Nanobody design against a helical patch of the plant glycosyltransferase SEC

A lone tyrosine stands among the aliphatic and polar side chains of the helical patch that this nanobody (VHH) addresses. The target is SEC, a putative UDP-N-acetylglucosamine--peptide N-acetylglucosaminyltransferase from flowering plants, and the sequence may represent one domain of it. All structures and binding outcomes here are computer predictions, not measurements.

Target sequence: MHQGNYADAITCYTEVHRIDPTAADALVNRGNKFKEIDRVNEAIQDYVQAATIRPNMPEAHANLASAYKDSGLVETAIISYKQALRLRPDFPEATSCILYSVSVTRKTEMACFEMLKKLLEGK

Starting nanobody: QVQLVESGGGLVQPGGSLRLSCAASRSISIFDIAGWYRQAPGKERESVASHFPTGLTEYADSVKGRFTISRDNAKNTVYLQMNSLKPEDTAVYYCTTRNILTGRPSWGQGTQVTVSS

The predicted pose of the binder on its target:
């Protein structure tokens, strides 16, 4: 694969954000590229800023949660996944990621599964 | 290292209110999780309220609807508004911050809250 593709994309989204600091989509896209090259902390920074600019953007919260999970901040990840689901209830990737994150790191799996069932049922 | 100083604790009757303050020695960044923990005598320290990056908040079930965490960026201060206090809320309350990029938490020394009839 051509390594320049990620650097070119990051440079492009950086310029979009410099020209328009409120372009939350550019931050999410740049964060995605950072995550693809394992620069997870830079991805987190971009996703936090995107969600701050546009709090009702479910992709920003879901991508942030995935980056938190990859950084070992699993309880924080669950909170961000819940927000993504509040904004878009039929978000299967966020639902699956919550279930996986809870099952891998939690102290009591059954209590966590019951909480997740309530979230999925809208309770 | 961020230094955190809690204040606002004290003795209050059941049903009363208190507002805890946590003054930070440096700016609290948008990448910081700010939080309040408490420890009652003979019990383990438990999370009470957290203020996450992006502005999301989370509360322990036992305090939902009664406690509110907030942040004043201009004063580098985190607050915990505690309403409808119960004897079960008696504890030492600790302020904490953790930068999500660097990982290390900072803790205050605590402020005593006593709710007694």
């Amino acid at each position: 694969m051509h390594q320049g593709n990620y650097a070119d994309a990051i440079t492009c989204y950086t310029e979009v954000h410099r020209i328009d600091p409120t372009a939350a989509d550019a931050l999410v896209n740049r964060g995605n590229k950072f995550k693809e090259i394992d620069r997870v902390n830079e991805a987190i920074q971009d996703y936090v800023q995107a969600a701050t600019i546009r709090p009702n953007m479910p992709e920003a919260h879901a991508n942030l949660a995935s980056a938190y999970k990859d950084s070992g901040l699993v309880e924080t990840a669950i909170i961000s996944y819940k927000q993504a689901l509040r904004l878009r209830p039929d978000f299967p990737e966020a639902t699956s990621c919550i279930l996986y994150s809870v099952s891998v790191t939690r102290k009591t799996e059954m209590a966590c599964f019951e909480m997740l069932k309530k979230l999925l049922e809208g309770k | 290292q961020v230094q955190l100083v809690e204040s606002g604790g004290g003795l209050v009757q059941p049903g009363g209110s208190l507002r805890l303050s946590c003054a930070a020695s440096r700016s609290i960044s948008i990448f910081d999780i700010a939080g309040w923990y408490r420890q009652a005598p003979g019990k383990e320290r438990e999370s009470v309220a957290s203020h996450f990056p992006t502005g999301l908040t989370e509360y322990a079930d036992s305090v939902k609807g009664r406690f509110t965490i907030s942040r004043d960026n201009a004063k580098n201060t985190v607050y915990l508004q505690m309403n409808s206090l119960k004897p079960e809320d008696t504890a030492v309350y600790y302020c904490t911050t953790r930068n999500i990029l660097t990982g290390r938490p900072s803790w205050g020394q605590g402020t005593q809250v006593t709710v007694s009839s």

Residues are numbered sequentially along each chain, not by an antibody scheme. At the start, the binder's CDR1 meets target Gln45 and Val48, while CDR2 covers Val48, Ala51, Thr76, Ile79 and Gln83. CDR3 lies against Asn41, Ile44, Gln45, Leu73 and the tyrosine, Tyr68. Each trial changes the incumbent, the best design so far, and is compared with it.

1. I33M changes binder Ile33 in CDR1, which grazes target Thr76. The variant is predicted to bind more weakly than the incumbent and is set aside. The model cannot place it reliably on the target. Methionine is longer and more flexible, and may lack a shape that the loop relies on.

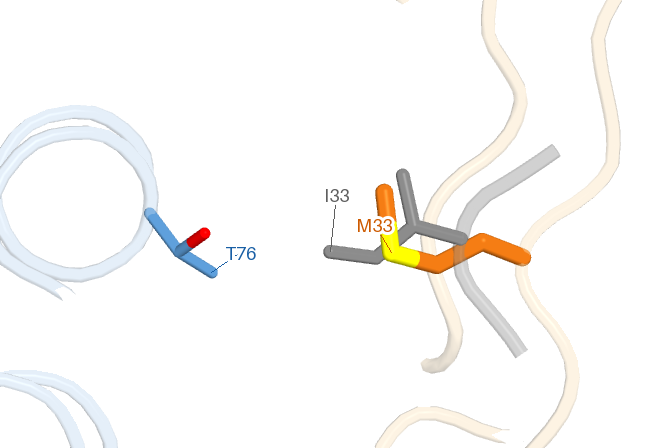
I33M beside target Thr76, with the old side chain gray, the new one orange and target residues blue. In every panel, a dashed line is a polar contact in that particular model; only those that persist from model to model count as bonds in the text.

2. I30Y puts an aromatic ring in place of CDR1 Ile30, which only brushes target Val48. Predicted binding after the change is reduced, and Ile30 stays. No dependable bound arrangement emerges. A rigid ring may be awkward here, though so faint an original contact explains little.

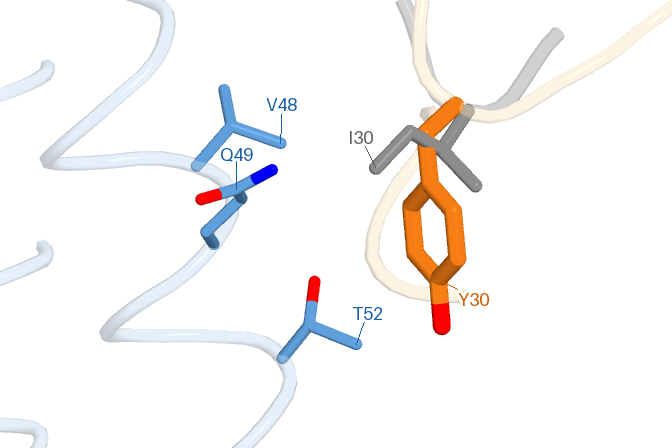
I30Y overlaid on the incumbent's pose, near target Val48, Gln49 and Thr52.

3. F31K/L56Q changes CDR1 Phe31, which rests on target Gln45 and Val48, and CDR2 Leu56, which rests on Gln83. With both applied, binding is expected to weaken, so neither is kept. The variant's placement is uncertain. Trading hydrophobic side chains for charged or polar ones plausibly costs burial, but the two effects cannot be separated.

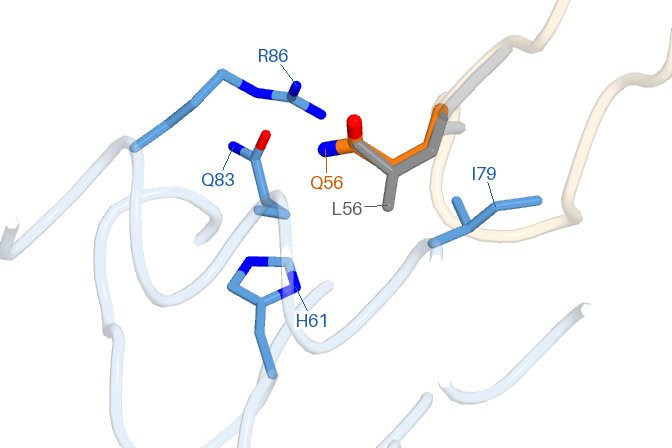
L56Q overlaid on the incumbent's pose, with target His61, Ile79, Gln83 and Arg86.

4. I33V removes one carbon from binder Ile33, at its light contact with target Thr76. The variant is predicted to lower affinity and is dropped. Again the model settles on no pose. Since both a longer and a shorter hydrophobic residue fare worse, the exact shape of isoleucine seems to matter, perhaps in supporting the binder's own loops.

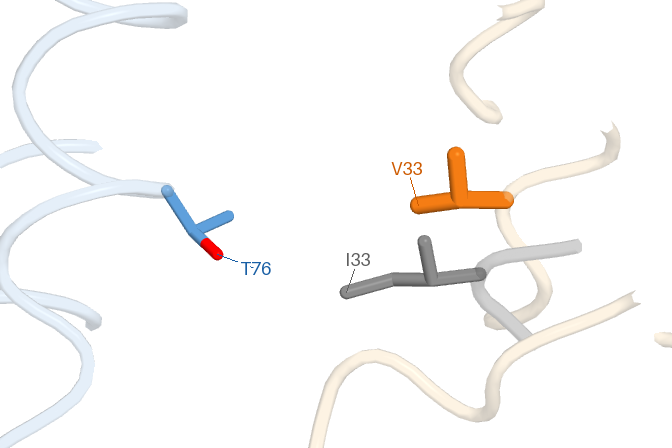
I33V next to target Thr76.

5. F31Y/E58D adds a hydroxyl to binder Phe31, which lies on target Gln45 and Val48, and shortens CDR2 Glu58, which lies on Ile79. The prediction is a large affinity gain, and this variant becomes the incumbent. Tyr31 and Asp58 keep the same partners as their predecessors, so their contacts do not explain the gain. Tyrosine may suit a partly polar surface, and a shorter acid may sit more easily by Ile79, but neither change is tested alone.

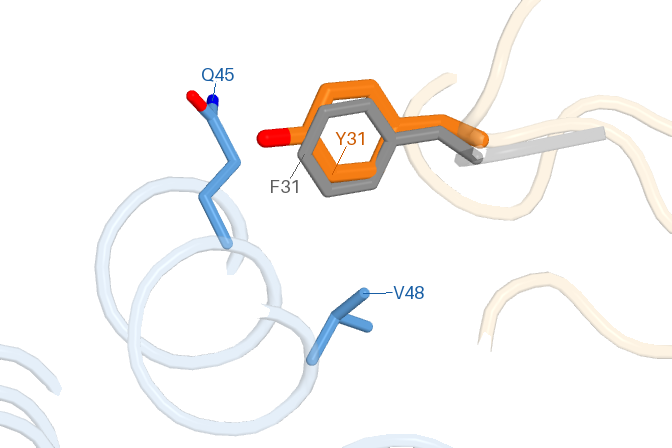
F31Y with target Gln45 and Val48.

6. I33V/T54D changes binder Ile33, now resting against target Thr76, and CDR2 Thr54, which touches Val48 and Ala51. The mutant is expected to bind far less tightly than the incumbent and is discarded. It has no trustworthy pose. A carboxylate against nonpolar residues would be costly to strip of water, but I33V was already unfavorable alone, so the aspartate's share is unknown.

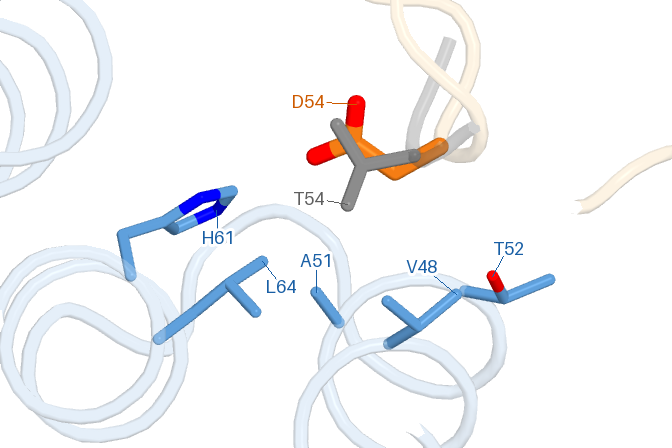
T54D overlaid on the incumbent's pose, among target Val48, Ala51, Thr52, His61 and Leu64.

7. I33T/I100F changes binder Ile33, against target Thr76, and CDR3 Ile100, against Ile44 and Tyr68. The variant is predicted to show much weaker binding, and the incumbent stands. Thr33 makes no lasting target contact, and Phe100 lies on Ile44 and Gln45, away from Tyr68. Binder Leu101 loses its backbone hydrogen bond to Asn41 and its packing against Ile44 and Gln45, although Tyr31 gains a hydrogen bond to Gln49. The ring may be displacing its neighbor, but Thr33 could also contribute to the loss.

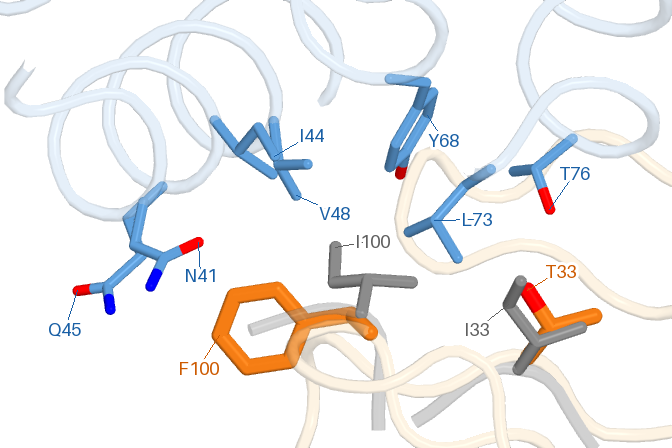
I33T/I100F with target Asn41, Ile44, Gln45, Val48, Tyr68, Leu73 and Thr76.

8. P53N replaces CDR2 Pro53, which lightly touches target Val48, Thr52 and Tyr68. Modelled binding after the change is sharply reduced, and the proline is retained. The variant cannot be positioned with confidence. Proline restricts the backbone, so it may hold CDR2 in a shape that the more flexible, polar asparagine does not.

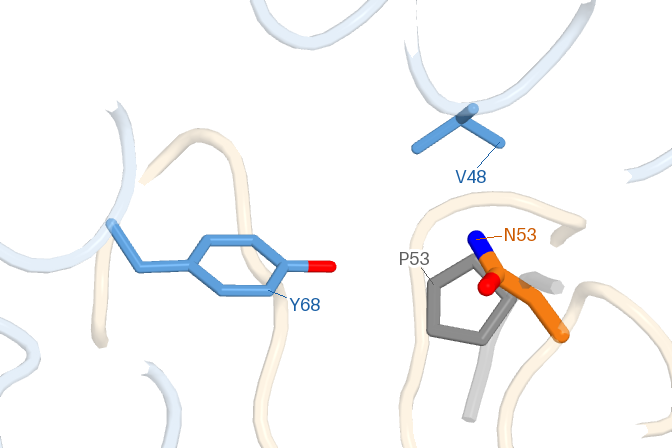
P53N near target Val48 and Tyr68.

9. I100V trims binder Ile100, which sits against target Ile44 and Tyr68. When it is applied, binding is expected to strengthen, and the variant takes over as incumbent. The pose shifts: Val100 rests on Tyr68 and Leu73, and binder Tyr31 gains a hydrogen bond to Gln49. The smaller side chain probably lets the nanobody settle better while keeping this contact hydrophobic.

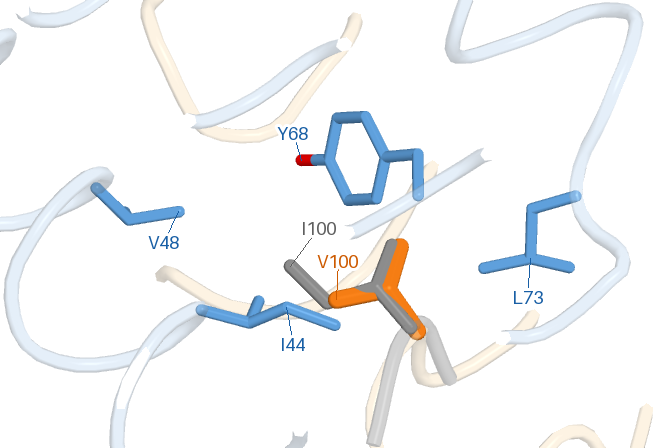
I100V among target Ile44, Val48, Tyr68 and Leu73.

10. V100W greatly enlarges binder Val100, at its contact with target Tyr68 and Leu73. The change is predicted to be strongly affinity-lowering, so valine stays. The nanobody adopts a different pose, with Trp100 against Val48, Ala51 and Leu64 and its backbone hydrogen-bonded to Tyr68. The indole apparently cannot fit where valine does, and its new contacts do not compensate.

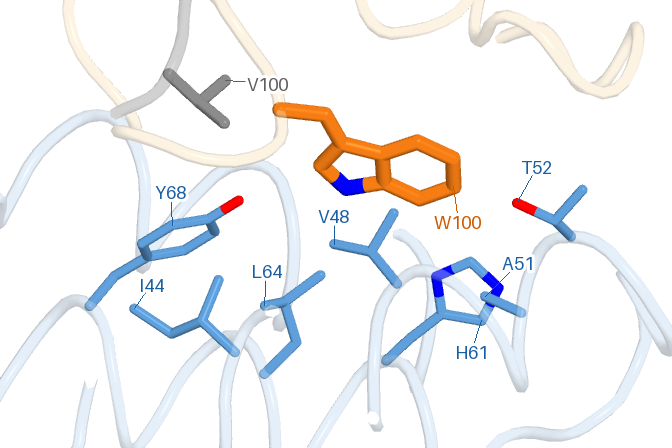
V100W with target Ile44, Val48, Ala51, His61, Leu64 and Tyr68.

11. Y31V/L56D changes binder Tyr31, which lies on target Gln45 and Val48 and hydrogen-bonds to Gln49, and binder Leu56, which covers Ile79 and Gln83. A large affinity loss is predicted, and both changes are dropped. No reliable complex results. Valine gives up the ring and hydroxyl, while aspartate brings charge toward Ile79, and either could be responsible.

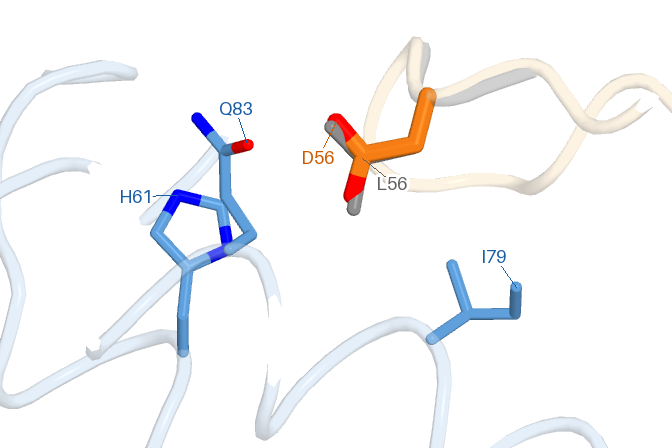
L56D overlaid on the incumbent's pose, facing target His61, Ile79 and Gln83.

12. I30R introduces a positive charge at binder Ile30, which skims target Val48. The mutant is expected to bind about as well as the incumbent, which stays in place. Arg30 lightly touches Val48, Gln49 and Thr52. Binder Thr54 gains contact with Val48, while Tyr31 loses its hydrogen bond to Gln49. This peripheral position may accept a flexible chain more readily than tyrosine's ring.

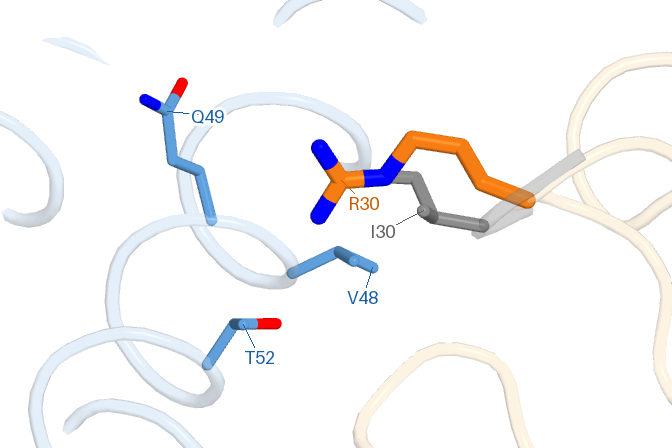
I30R near target Val48, Gln49 and Thr52.

13. T54A reduces binder Thr54, which rests on target Ala51, to a methyl side chain. The variant is predicted to show stronger binding and becomes the incumbent. Ala54 keeps the Ala51 contact, and binder Leu56 now reaches His61. Removing bulk and a hydroxyl probably lets CDR2 lie more comfortably on this nonpolar spot.

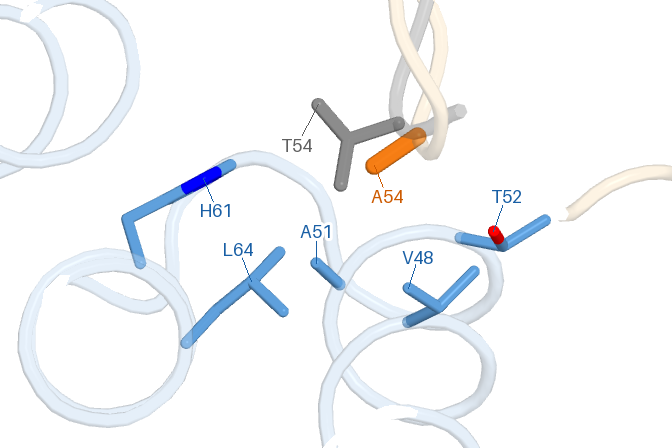
T54A among target Val48, Ala51, Thr52, His61 and Leu64.

14. V100Y places a phenol ring at binder Val100, which contacts target Tyr68 and Leu73. Computed binding after the change is reduced, and the incumbent is kept. Tyr100 lies on Ile44 and hydrogen-bonds to Gln45, while Leu101 loses its backbone bond to Asn41 and its packing on Ile44 and Gln45. The same losses accompany Phe100, suggesting that a ring here takes space that Leu101 uses better.

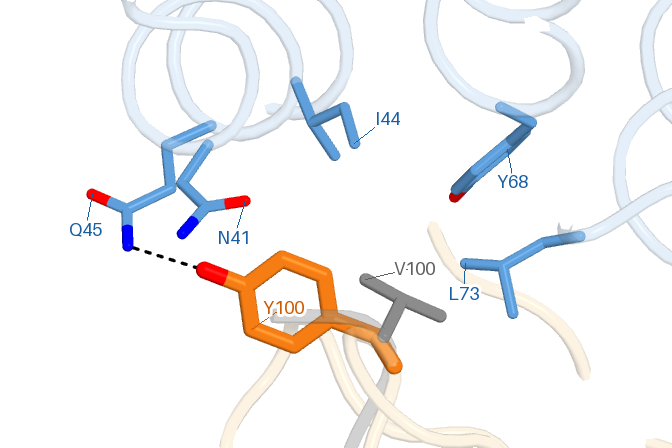
V100Y with target Asn41, Ile44, Gln45, Tyr68 and Leu73.

15. A54P replaces binder Ala54, against target Ala51, with a second consecutive proline. With it applied, binding is expected to weaken, so alanine remains. Pro54 touches Val48, Ala51 and His61, and the backbone of binder Pro53 gains a hydrogen bond to Tyr68, but Leu56 loses His61. The added bulk and rigidity may distort CDR2 enough to outweigh the new contacts.

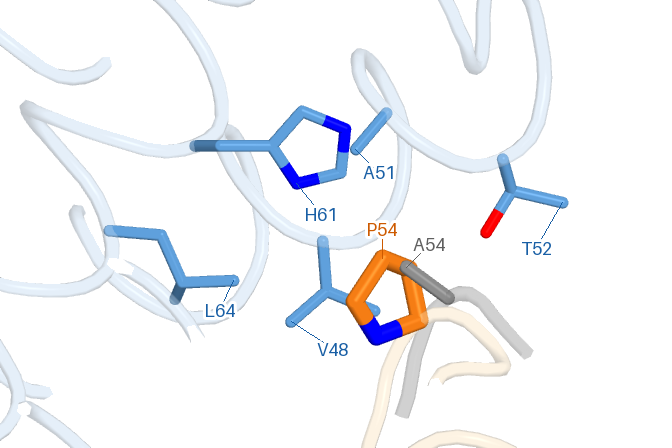
A54P among target Val48, Ala51, Thr52, His61 and Leu64.

16. Y31W enlarges binder Tyr31, which lies on target Gln45 and Val48 and hydrogen-bonds to Gln49. The change is predicted to lower affinity greatly and is not kept. Trp31 retains the packing but not the hydrogen bond, and binder Ile30 presses closer to Val48. The I30R variant loses that bond at no evident cost, so the indole's size or shape probably matters too.

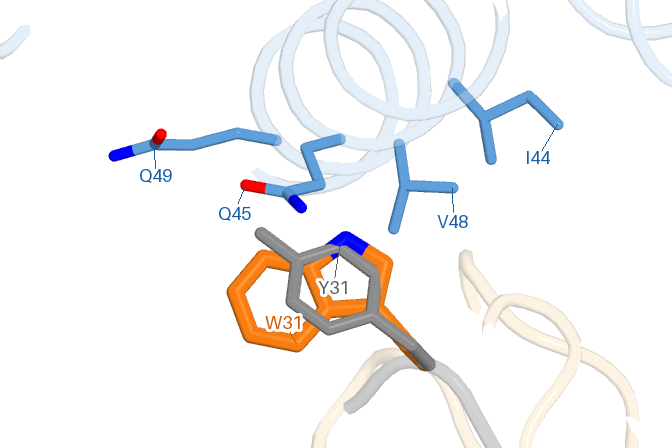
Y31W with target Ile44, Gln45, Val48 and Gln49.

The best design overall is that of trial 13, carrying F31Y/T54A/E58D/I100V. It is predicted to bind far better than the starting nanobody, with a confidently modelled interface.

Final nanobody: QVQLVESGGGLVQPGGSLRLSCAASRSISIYDIAGWYRQAPGKERESVASHFPAGLTDYADSVKGRFTISRDNAKNTVYLQMNSLKPEDTAVYYCTTRNVLTGRPSWGQGTQVTVSS

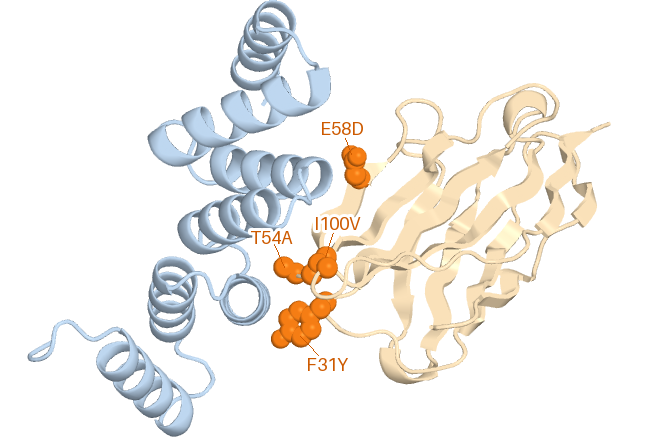
The final complex, with the target pale blue, the binder pale orange and side chains that differ from the start as orange spheres.

The predictions favor a mostly hydrophobic binder surface with closely sized side chains. In CDR1, they favor tyrosine at 31, over target Gln45 and Val48 and within reach of Gln49, along with the original Ile33. In CDR2, they favor proline at 53 by Val48 and a small, nonpolar alanine at 54 against Ala51. Binder Leu56 spans His61, Ile79 and Gln83, and Asp58 meets Ile79, though neither position is tested alone. In CDR3, a compact valine at 100 suits Tyr68 and Leu73 and leaves Leu101 its place on Asn41, Ile44 and Gln45. Leu101 and binder Phe52, which covers Thr76 and Ile79, are never varied, so only their contacts argue for them.

The predictions disfavor aromatic rings at 100, tryptophan at 31, tyrosine at 30, proline at 54, and the replacements tried for Ile33 and Pro53. Lysine or valine at 31, aspartate at 54 and polar residues at 56 also look unfavorable, but only in combination with other changes. On this target, the single changes that improve predicted binding make a side chain smaller, and an added hydrogen bond does not make up for disturbed packing.